Interviewer: We start with an antibody Fv against a muconolactone isomerase domain-containing protein from Mycobacteriales.

The target sequence is MSTLTFLVNHIVERPAELDDHEWDNIVAREREIAAERIRRGMIAGLWRVPGRAANWGLWRVCSAEELHELLTSLPLARWSTFDVHLLARHPLMDPEDT

The starting heavy and light chains are VH: DVQLQESGPSLVKPSQTLSLTCSVTGDSISLGLYSWIRKFPGNRLEYMGYVNYEGNAYYNPSLKSRISITRDTSKNQYYLDLNSVTTEDTATYYCANGNGAYWGQGTLVTVSA VL: DIVLTQSPATLSVTPGNSVSLSCRASQSVNGELHWYQQKSHESPRLLIKAVSERLSGIPSRFSGSGSGTDFTLSINSVETEDFGMYFCQQDSSHPITFGGGTKLEIK

Folding the sequences together gives this model.
């Protein structure tokens, strides 16, 4: 099965109406889901943006439709902005002949 | 499988600090919330607080002046310190993960002169 | 604080009969109501989360229902292993609170 590579900027804006406990529960659920997706190979890299509630993720999934479902199903999705960049394979990453 | 285990003294004198350790295996404490709960004689449960995935703590307001919950991610352990204890703090102390799916076995701490 | 009032305090039942345990909240808990079982000399065990979601490994004879402030844990055909304490818990609002418990005992 072939996969596509997406670079996703995920920015979270905490709503004013949730207290720390409610927020902590939602973030904990999201971190559990992300950890499982890392184990399954759907997320190949995940980095925090220093100083912001944001990260960059390297996603390997089968389609844009699959990525859409995965992002919009996250517990934090309603408070999130996603900037999605489809990446093409670079020829320098091709295996060398031996 | 996630497993939690409490450790610490079973007897503490009044006015001293009760200090307990929870050792966690099978999950990283940096991924979720980890809690302390106690059960008094007479089967009353009290939620004491938790430490979150970034090391910040929530405390039950009834304990806020006396309680500290901290962690050490390199040991995958988190800790309870309850200051200025009295005989009313005699209880079985449990550690648990934040969604309540996994609990330690509990440790009875008696506060007595 | 949200007060959770459990009734009855003690419920005596013959194995094979069905029972219902009540939990009433002093204000709405927005579906953040959970049920725990605690047998003698054991730790609490989460049975039902979010009113009605049975955890994996929990027998189908356990079910939860309710909304707003009134919640029920039902046990169809009680088995001898079911005797013990049952607690409800809310985490909708600070502080997190537990009910006073219902003791389920053999008649």
């Amino acid at each position: 099965m072939s996969t596509l590579t997406f670079l996703v900027n995920h920015i979270v804006e905490r709503p004013a109406e949730l207290d720390d406990h409610e927020w902590d529960n939602i973030v904990a659920r999201e971190r559990e889901i992300a950890a499982e997706r890392i184990r399954r190979g759907m997320i190949a890299g995940l980095w925090r943006v220093p100083g912001r509630a944001a990260n960059w993720g390297l996603w390997r999934v089968c389609s844009a439709e699959e990525l859409h479902e995965l992002l919009t199903s996250l517990p934090l999705a309603r408070w999130s902005t996603f900037d999605v960049h489809l990446l093409a394979r670079h020829p320098l990453m091709d295996p060398e002949d031996t | 499988d996630v497993q939690l285990q409490e450790s610490g003294p079973s007897l503490v004198k009044p006015s001293q600090t009760l200090s307990l350790t929870c050792s966690v295996t099978g999950d990283s404490i940096s991924l979720g919330l980890y809690s302390w709960i106690r059960k008094f004689p007479g089967n009353r449960l009290e939620y004491m607080g938790y430490v979150n995935y970034e090391g910040n703590a929530y405390y039950n307001p009834s304990l806020k002046s006396r309680i500290s919950i901290t962690r050490d991610t390199s040991k995958n352990q988190y800790y309870l310190d309850l200051n200025s204890v009295t005989t009313e703090d005699t209880a079985t102390y449990y550690c648990a993960n934040g969604n309540g799916a996994y609990w330690g076995q509990g440790t009875l701490v008696t506060v007595s002169a | 604080d949200i007060v959770l009032t459990q009734s009855p305090a003690t419920l005596s039942v013959t194995p094979g009969n069905s029972v219902s345990l009540s939990c009433r909240a002093s204000q709405s808990v927005n579906g953040e109501l959970h049920w725990y079982q605690q047998k003698s000399h054991e730790s609490p065990r989460l049975l039902i989360k979010a009113v009605s979601e049975r955890l994996s490994g929990i027998p189908s004879r356990f079910s939860g229902s309710g909304s707003g402030t009134d919640f029920t844990l039902s046990i169809n055909s009680v088995e001898t292993e079911d005797f013990g304490m049952y607690f409800c818990q809310q985490d909708s609002s600070h502080p997190i609170t537990f009910g006073g418990g219902t003791k389920l005992e053999i008649k």

How does the antibody sit?

Designer: Every structure and binding outcome here is computed, not measured, and numbering runs sequentially along each chain. The antibody sits on a helical stretch of the target. Heavy Y50, N52 and Y53 hydrogen-bond to target D24, with Y53 also lying against V27 and R31. Heavy L33 rests on target D24, N25 and A28, while light D91, H94 and I96 gather around target H21. Each design is compared with the best so far, the parent.

Interviewer: What does Y to R at heavy position 58 do to binding strength?

Designer: Predicted strength increases. The tyrosine, in CDR-H2, has no steady target contact. Arginine lies against target D20 and forms salt bridges with D20 and D24, and heavy Y50 gains a hydrogen bond to target H21. A long, positive side chain seems to suit this acidic patch. This design becomes the parent.

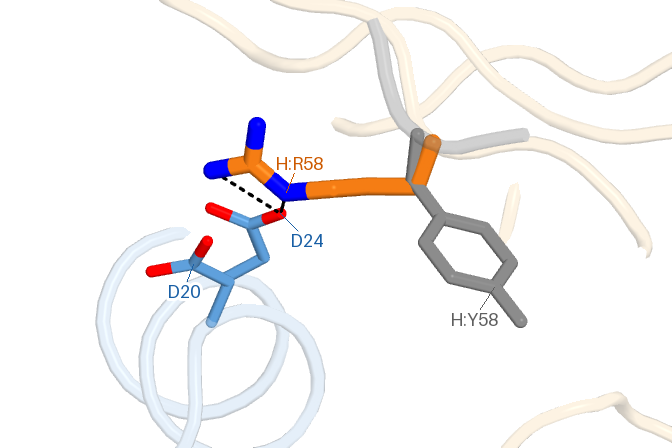
Y to R at heavy 58 beside target D20 and D24, with the old side chain gray, the new one orange and target residues blue. Here and below, any dashes link polar atoms that lie close in one sampled model; a bond that most other predictions lack is treated as absent in the text.

Interviewer: Would you expect L to I at heavy 33 to improve, impair or maintain binding?

Designer: It likely impairs it. This CDR-H1 residue keeps target D24 and A28 but loses N25, and heavy Y50 loses its bond to target H21. Isoleucine branches closer to the backbone and may fit the helix less well. Leucine stays.

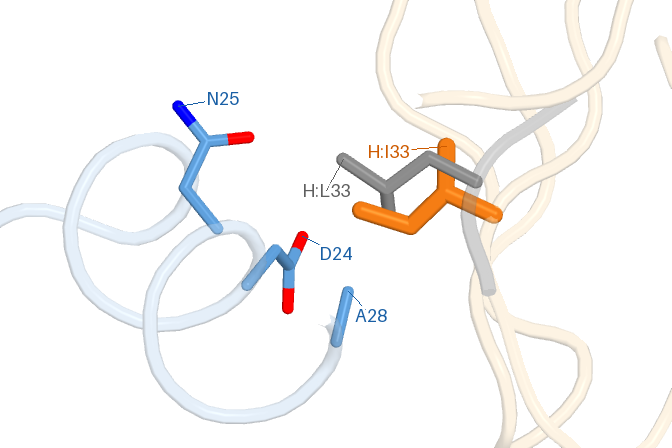
L to I at heavy 33, with target D24, N25 and A28.

Interviewer: Plainly, does D to E at light 91 help or harm?

Designer: Neither, really, in the prediction. In the parent, this CDR-L3 aspartate only grazes target H21 and N25. The longer glutamate hydrogen-bonds to H21, but heavy Y50 loses its own bond there, so the two may cancel.

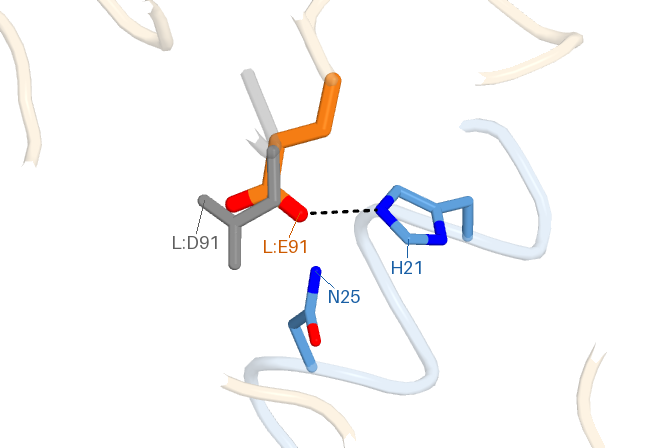
D to E at light 91, with target H21 and N25.

Interviewer: What is the impact of S to A at heavy 30?

Designer: Predicted binding is essentially unaffected. This CDR-H1 residue bonds to target R31 through its backbone, which alanine does equally well.

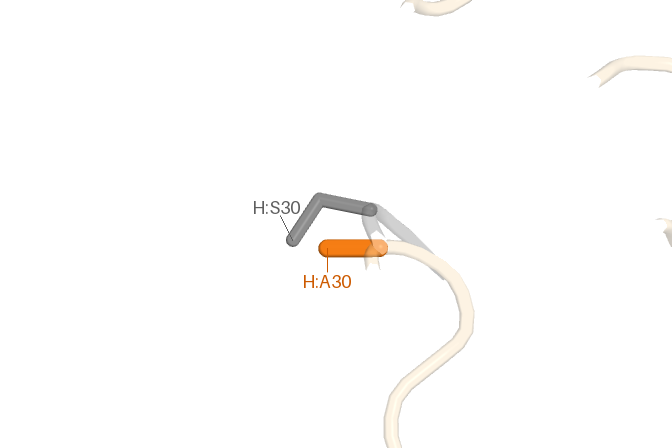
S to A at heavy 30, with no target residue close enough to draw.

Interviewer: What is your estimate for Y to F at heavy 53?

Designer: It likely maintains binding. Removing the hydroxyl costs this CDR-H2 residue its hydrogen bond to target D24, but the ring still covers D24, V27 and R31. Elsewhere, heavy N99 gains a bond to target E32. The hydroxyl appears dispensable.

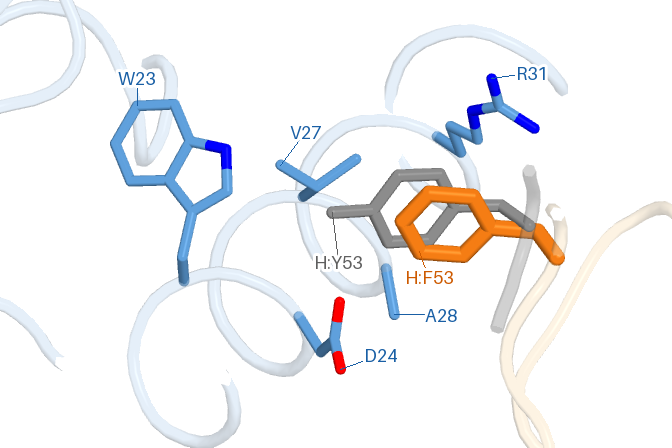
Y to F at heavy 53, with target D24, V27 and R31.

Interviewer: Does D to Y at light 91 help or harm?

Designer: Neither, as modelled. The faint contacts give way to a backbone hydrogen bond with target H21, which needs no aromatic ring. Heavy N99 gains a bond to target E32, while heavy Y50 loses one to H21.

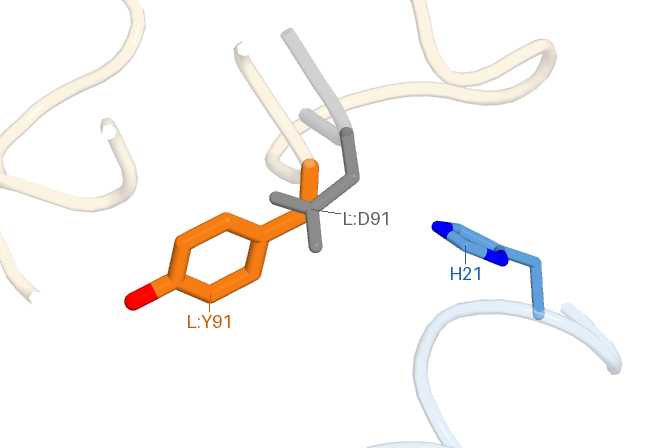
D to Y at light 91, with target H21.

Interviewer: How does N to S at heavy 99 affect binding strength?

Designer: The computed strength is about the same. Neither side chain makes steady target contact from this CDR-H3 position, so shortening it has little to disturb.

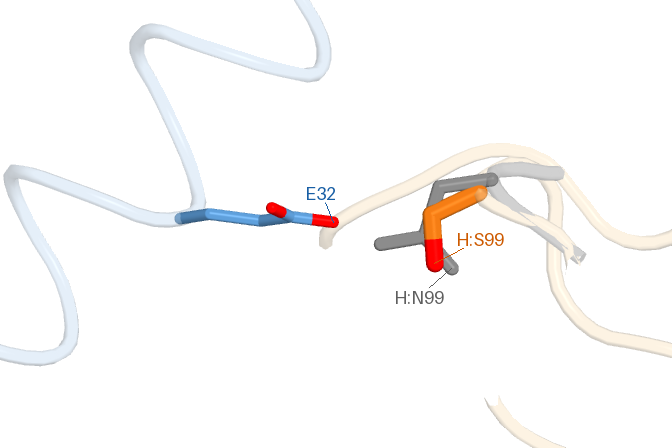
N to S at heavy 99, with target E32.

Interviewer: Should Y to H at heavy 53 improve, impair or maintain binding?

Designer: It likely maintains it. Histidine gives up both the bond and the packing with target D24, yet still lies against V27 and R31. A smaller flat ring seems sufficient.

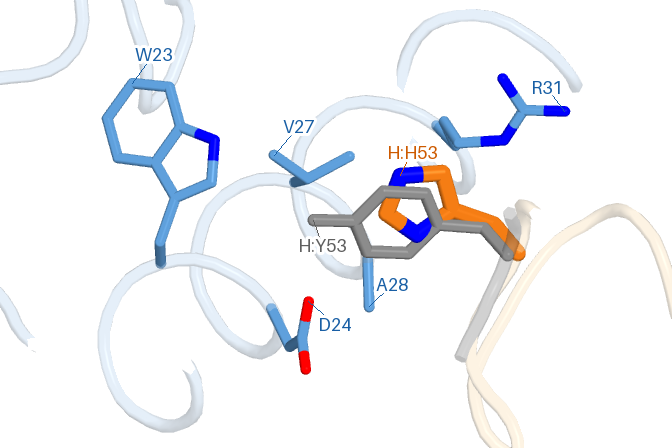
Y to H at heavy 53, with target D24, V27 and R31.

Interviewer: Is N to F at heavy 99 a help or a harm?

Designer: It is predicted to be neither. Phenylalanine reaches target A28, R29 and E32, where asparagine has no steady contact. The contacts don't explain why that brings no gain. The parent remains the design with heavy R58 as its only replacement.

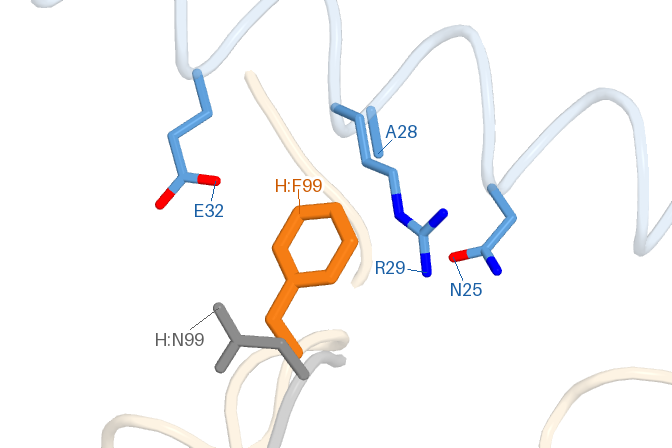
N to F at heavy 99, with target A28, R29 and E32.

Interviewer: What impact does D to S at light 91 have?

Designer: Predicted binding is largely unchanged. Serine only brushes target H21, much as aspartate does. With glutamate and tyrosine also tolerated, this side chain seems to contribute little.

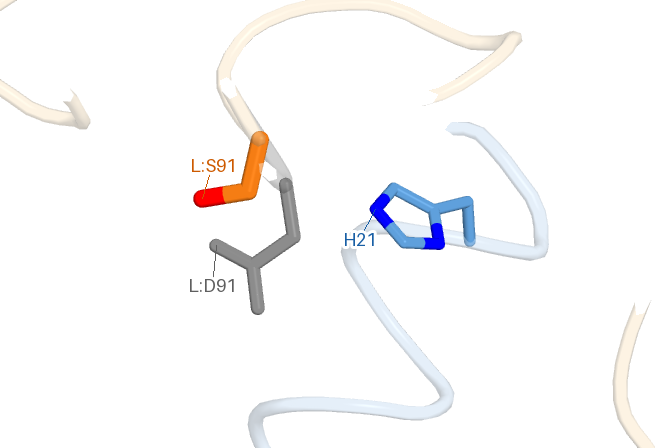
D to S at light 91, with target H21.

Interviewer: What do you expect from Y to K at heavy 53?

Designer: It likely impairs binding severely. Tyrosine covers target D24, V27 and R31, whereas the lysine design has no reliable pose, so its contacts are unknown. Losing the ring and putting a positive charge near R31 are plausible causes.

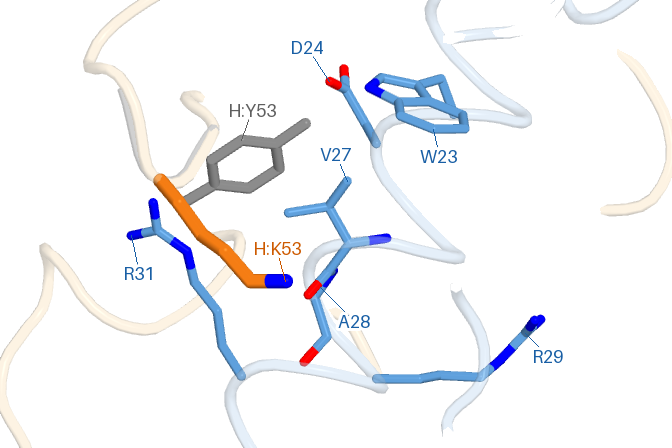
Y to K at heavy 53, laid onto the parent's pose, with target D24, V27 and R31.

Interviewer: In plain terms, does L to H at heavy 33 help or harm?

Designer: It harms predicted binding. Histidine still touches target D24 and A28 and adds a hydrogen bond to the D24 backbone, but it loses N25, and heavy Y53 loses its bond to D24. A polar ring may fit this spot less well than leucine.

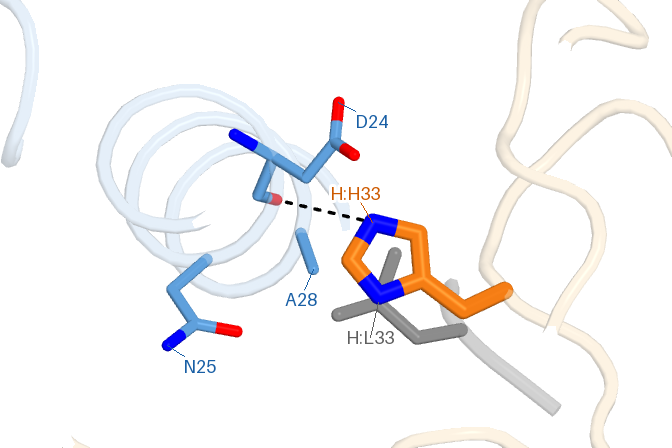
L to H at heavy 33, with target D24, N25 and A28.

Interviewer: What happens to binding strength with G to F at heavy 32?

Designer: Predicted strength increases. Glycine, in CDR-H1, hardly reaches target A28, while phenylalanine lies against target R31 and E32, probably covering the nonpolar stems of those long side chains. The heavy L31 backbone also bonds to target R31, and heavy N99 engages target E32, although heavy L33 leaves target N25. This is the new parent, carrying heavy F32 and R58.

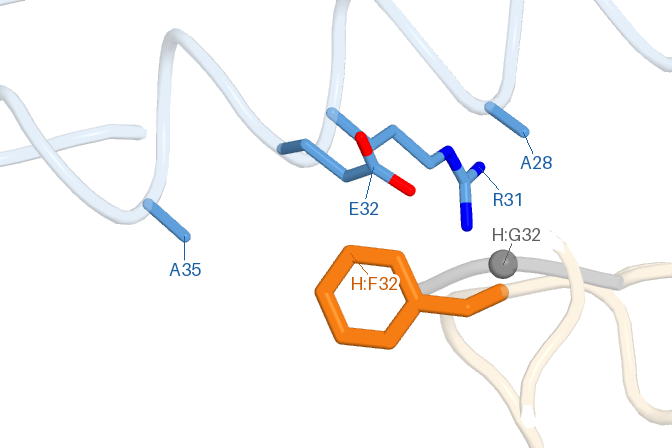
G to F at heavy 32, with target A28, R31, E32 and A35.

Interviewer: Does F to V at that same heavy position 32 improve, impair or maintain binding?

Designer: It likely impairs it. Valine touches target A28 and E32 but loses R31. Being nonpolar is apparently not enough without the ring's reach and breadth. Phenylalanine stays.

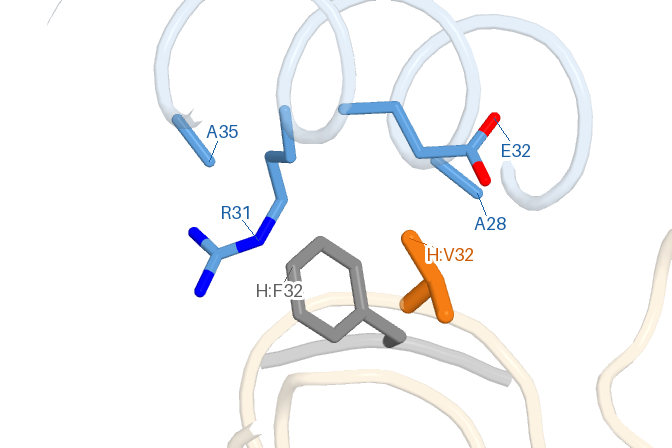
F to V at heavy 32, with target A28, R31, E32 and A35.

Interviewer: Would Y to E at heavy 53 help or harm?

Designer: It is predicted to harm. Glutamate keeps target R31 but loses D24 and V27, and heavy L33 also slips off D24. Both charged chains fare poorly here while the rings hold up, which suggests the site wants a flat surface.

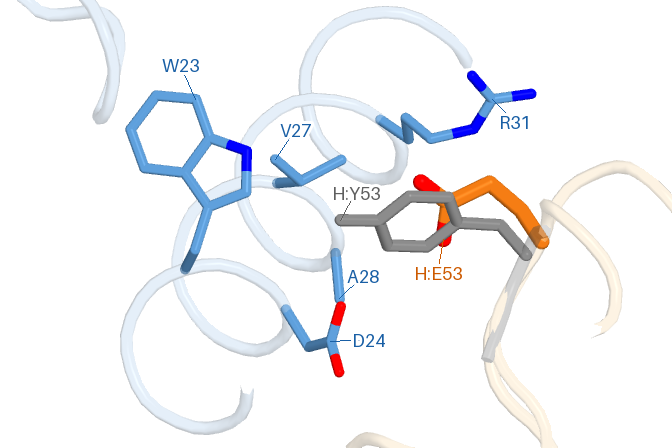
Y to E at heavy 53, with target D24, V27 and R31.

Interviewer: What is the effect of H to L at light 94?

Designer: Computed binding strength increases. Both side chains rest on target H21 from CDR-L3, and heavy R58 actually loses its salt bridge to target D20, so the contacts don't explain the gain. Leucine may simply be easier to bury against that ring. It joins heavy F32 and R58 in the parent.

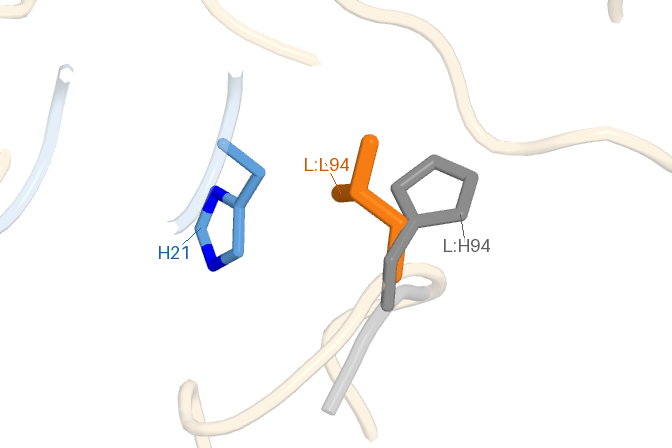
H to L at light 94, with target H21.

Interviewer: What is your estimate for L to K at heavy 33?

Designer: It likely impairs binding by a large margin. Lysine trades leucine's packing on target D24 and A28 for a hydrogen bond to N25, and heavy Y53 loses contact with D24. As with isoleucine and histidine, leucine's nonpolar shape seems hard to replace. The parent stands.

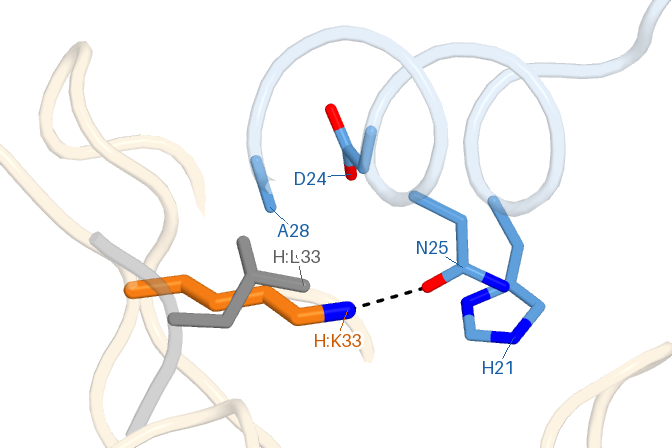
L to K at heavy 33, with target D24, N25 and A28.

Interviewer: Which design is best overall?

Designer: The one with Y to R at heavy 58, G to F at heavy 32 and H to L at light 94. It is predicted to bind far better than the start, with a confidently modelled interface.

Its sequence is VH: DVQLQESGPSLVKPSQTLSLTCSVTGDSISLFLYSWIRKFPGNRLEYMGYVNYEGNARYNPSLKSRISITRDTSKNQYYLDLNSVTTEDTATYYCANGNGAYWGQGTLVTVSA VL: DIVLTQSPATLSVTPGNSVSLSCRASQSVNGELHWYQQKSHESPRLLIKAVSERLSGIPSRFSGSGSGTDFTLSINSVETEDFGMYFCQQDSSLPITFGGGTKLEIK

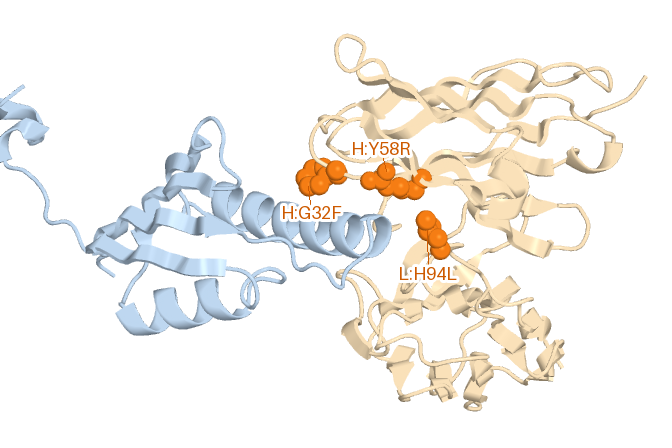
The whole final complex, with the target pale blue, the binder pale orange and side chains that differ from the start as orange spheres.

Interviewer: So what does this target want from a binder?

Designer: The predictions favor a hydrogen-bond network around target D24 with close packing along the helix. Heavy Y50 and N52 bond to D24, and arginine at heavy 58 adds a salt bridge. They favor leucine at heavy 33 over target D24 and A28, a ring at heavy 53 against V27 and R31, and phenylalanine at heavy 32 across R31 and E32. At target H21, they favor leucine at light 94, alongside light I96 and heavy Y50.

Heavy 30, heavy 99 and light 91 tolerate the replacements tried without predicted gain. The predictions argue against lysine or glutamate at heavy 53, shrinking heavy F32 to valine, and swapping heavy L33 for isoleucine, histidine or especially lysine, even when the swap offers a new hydrogen bond.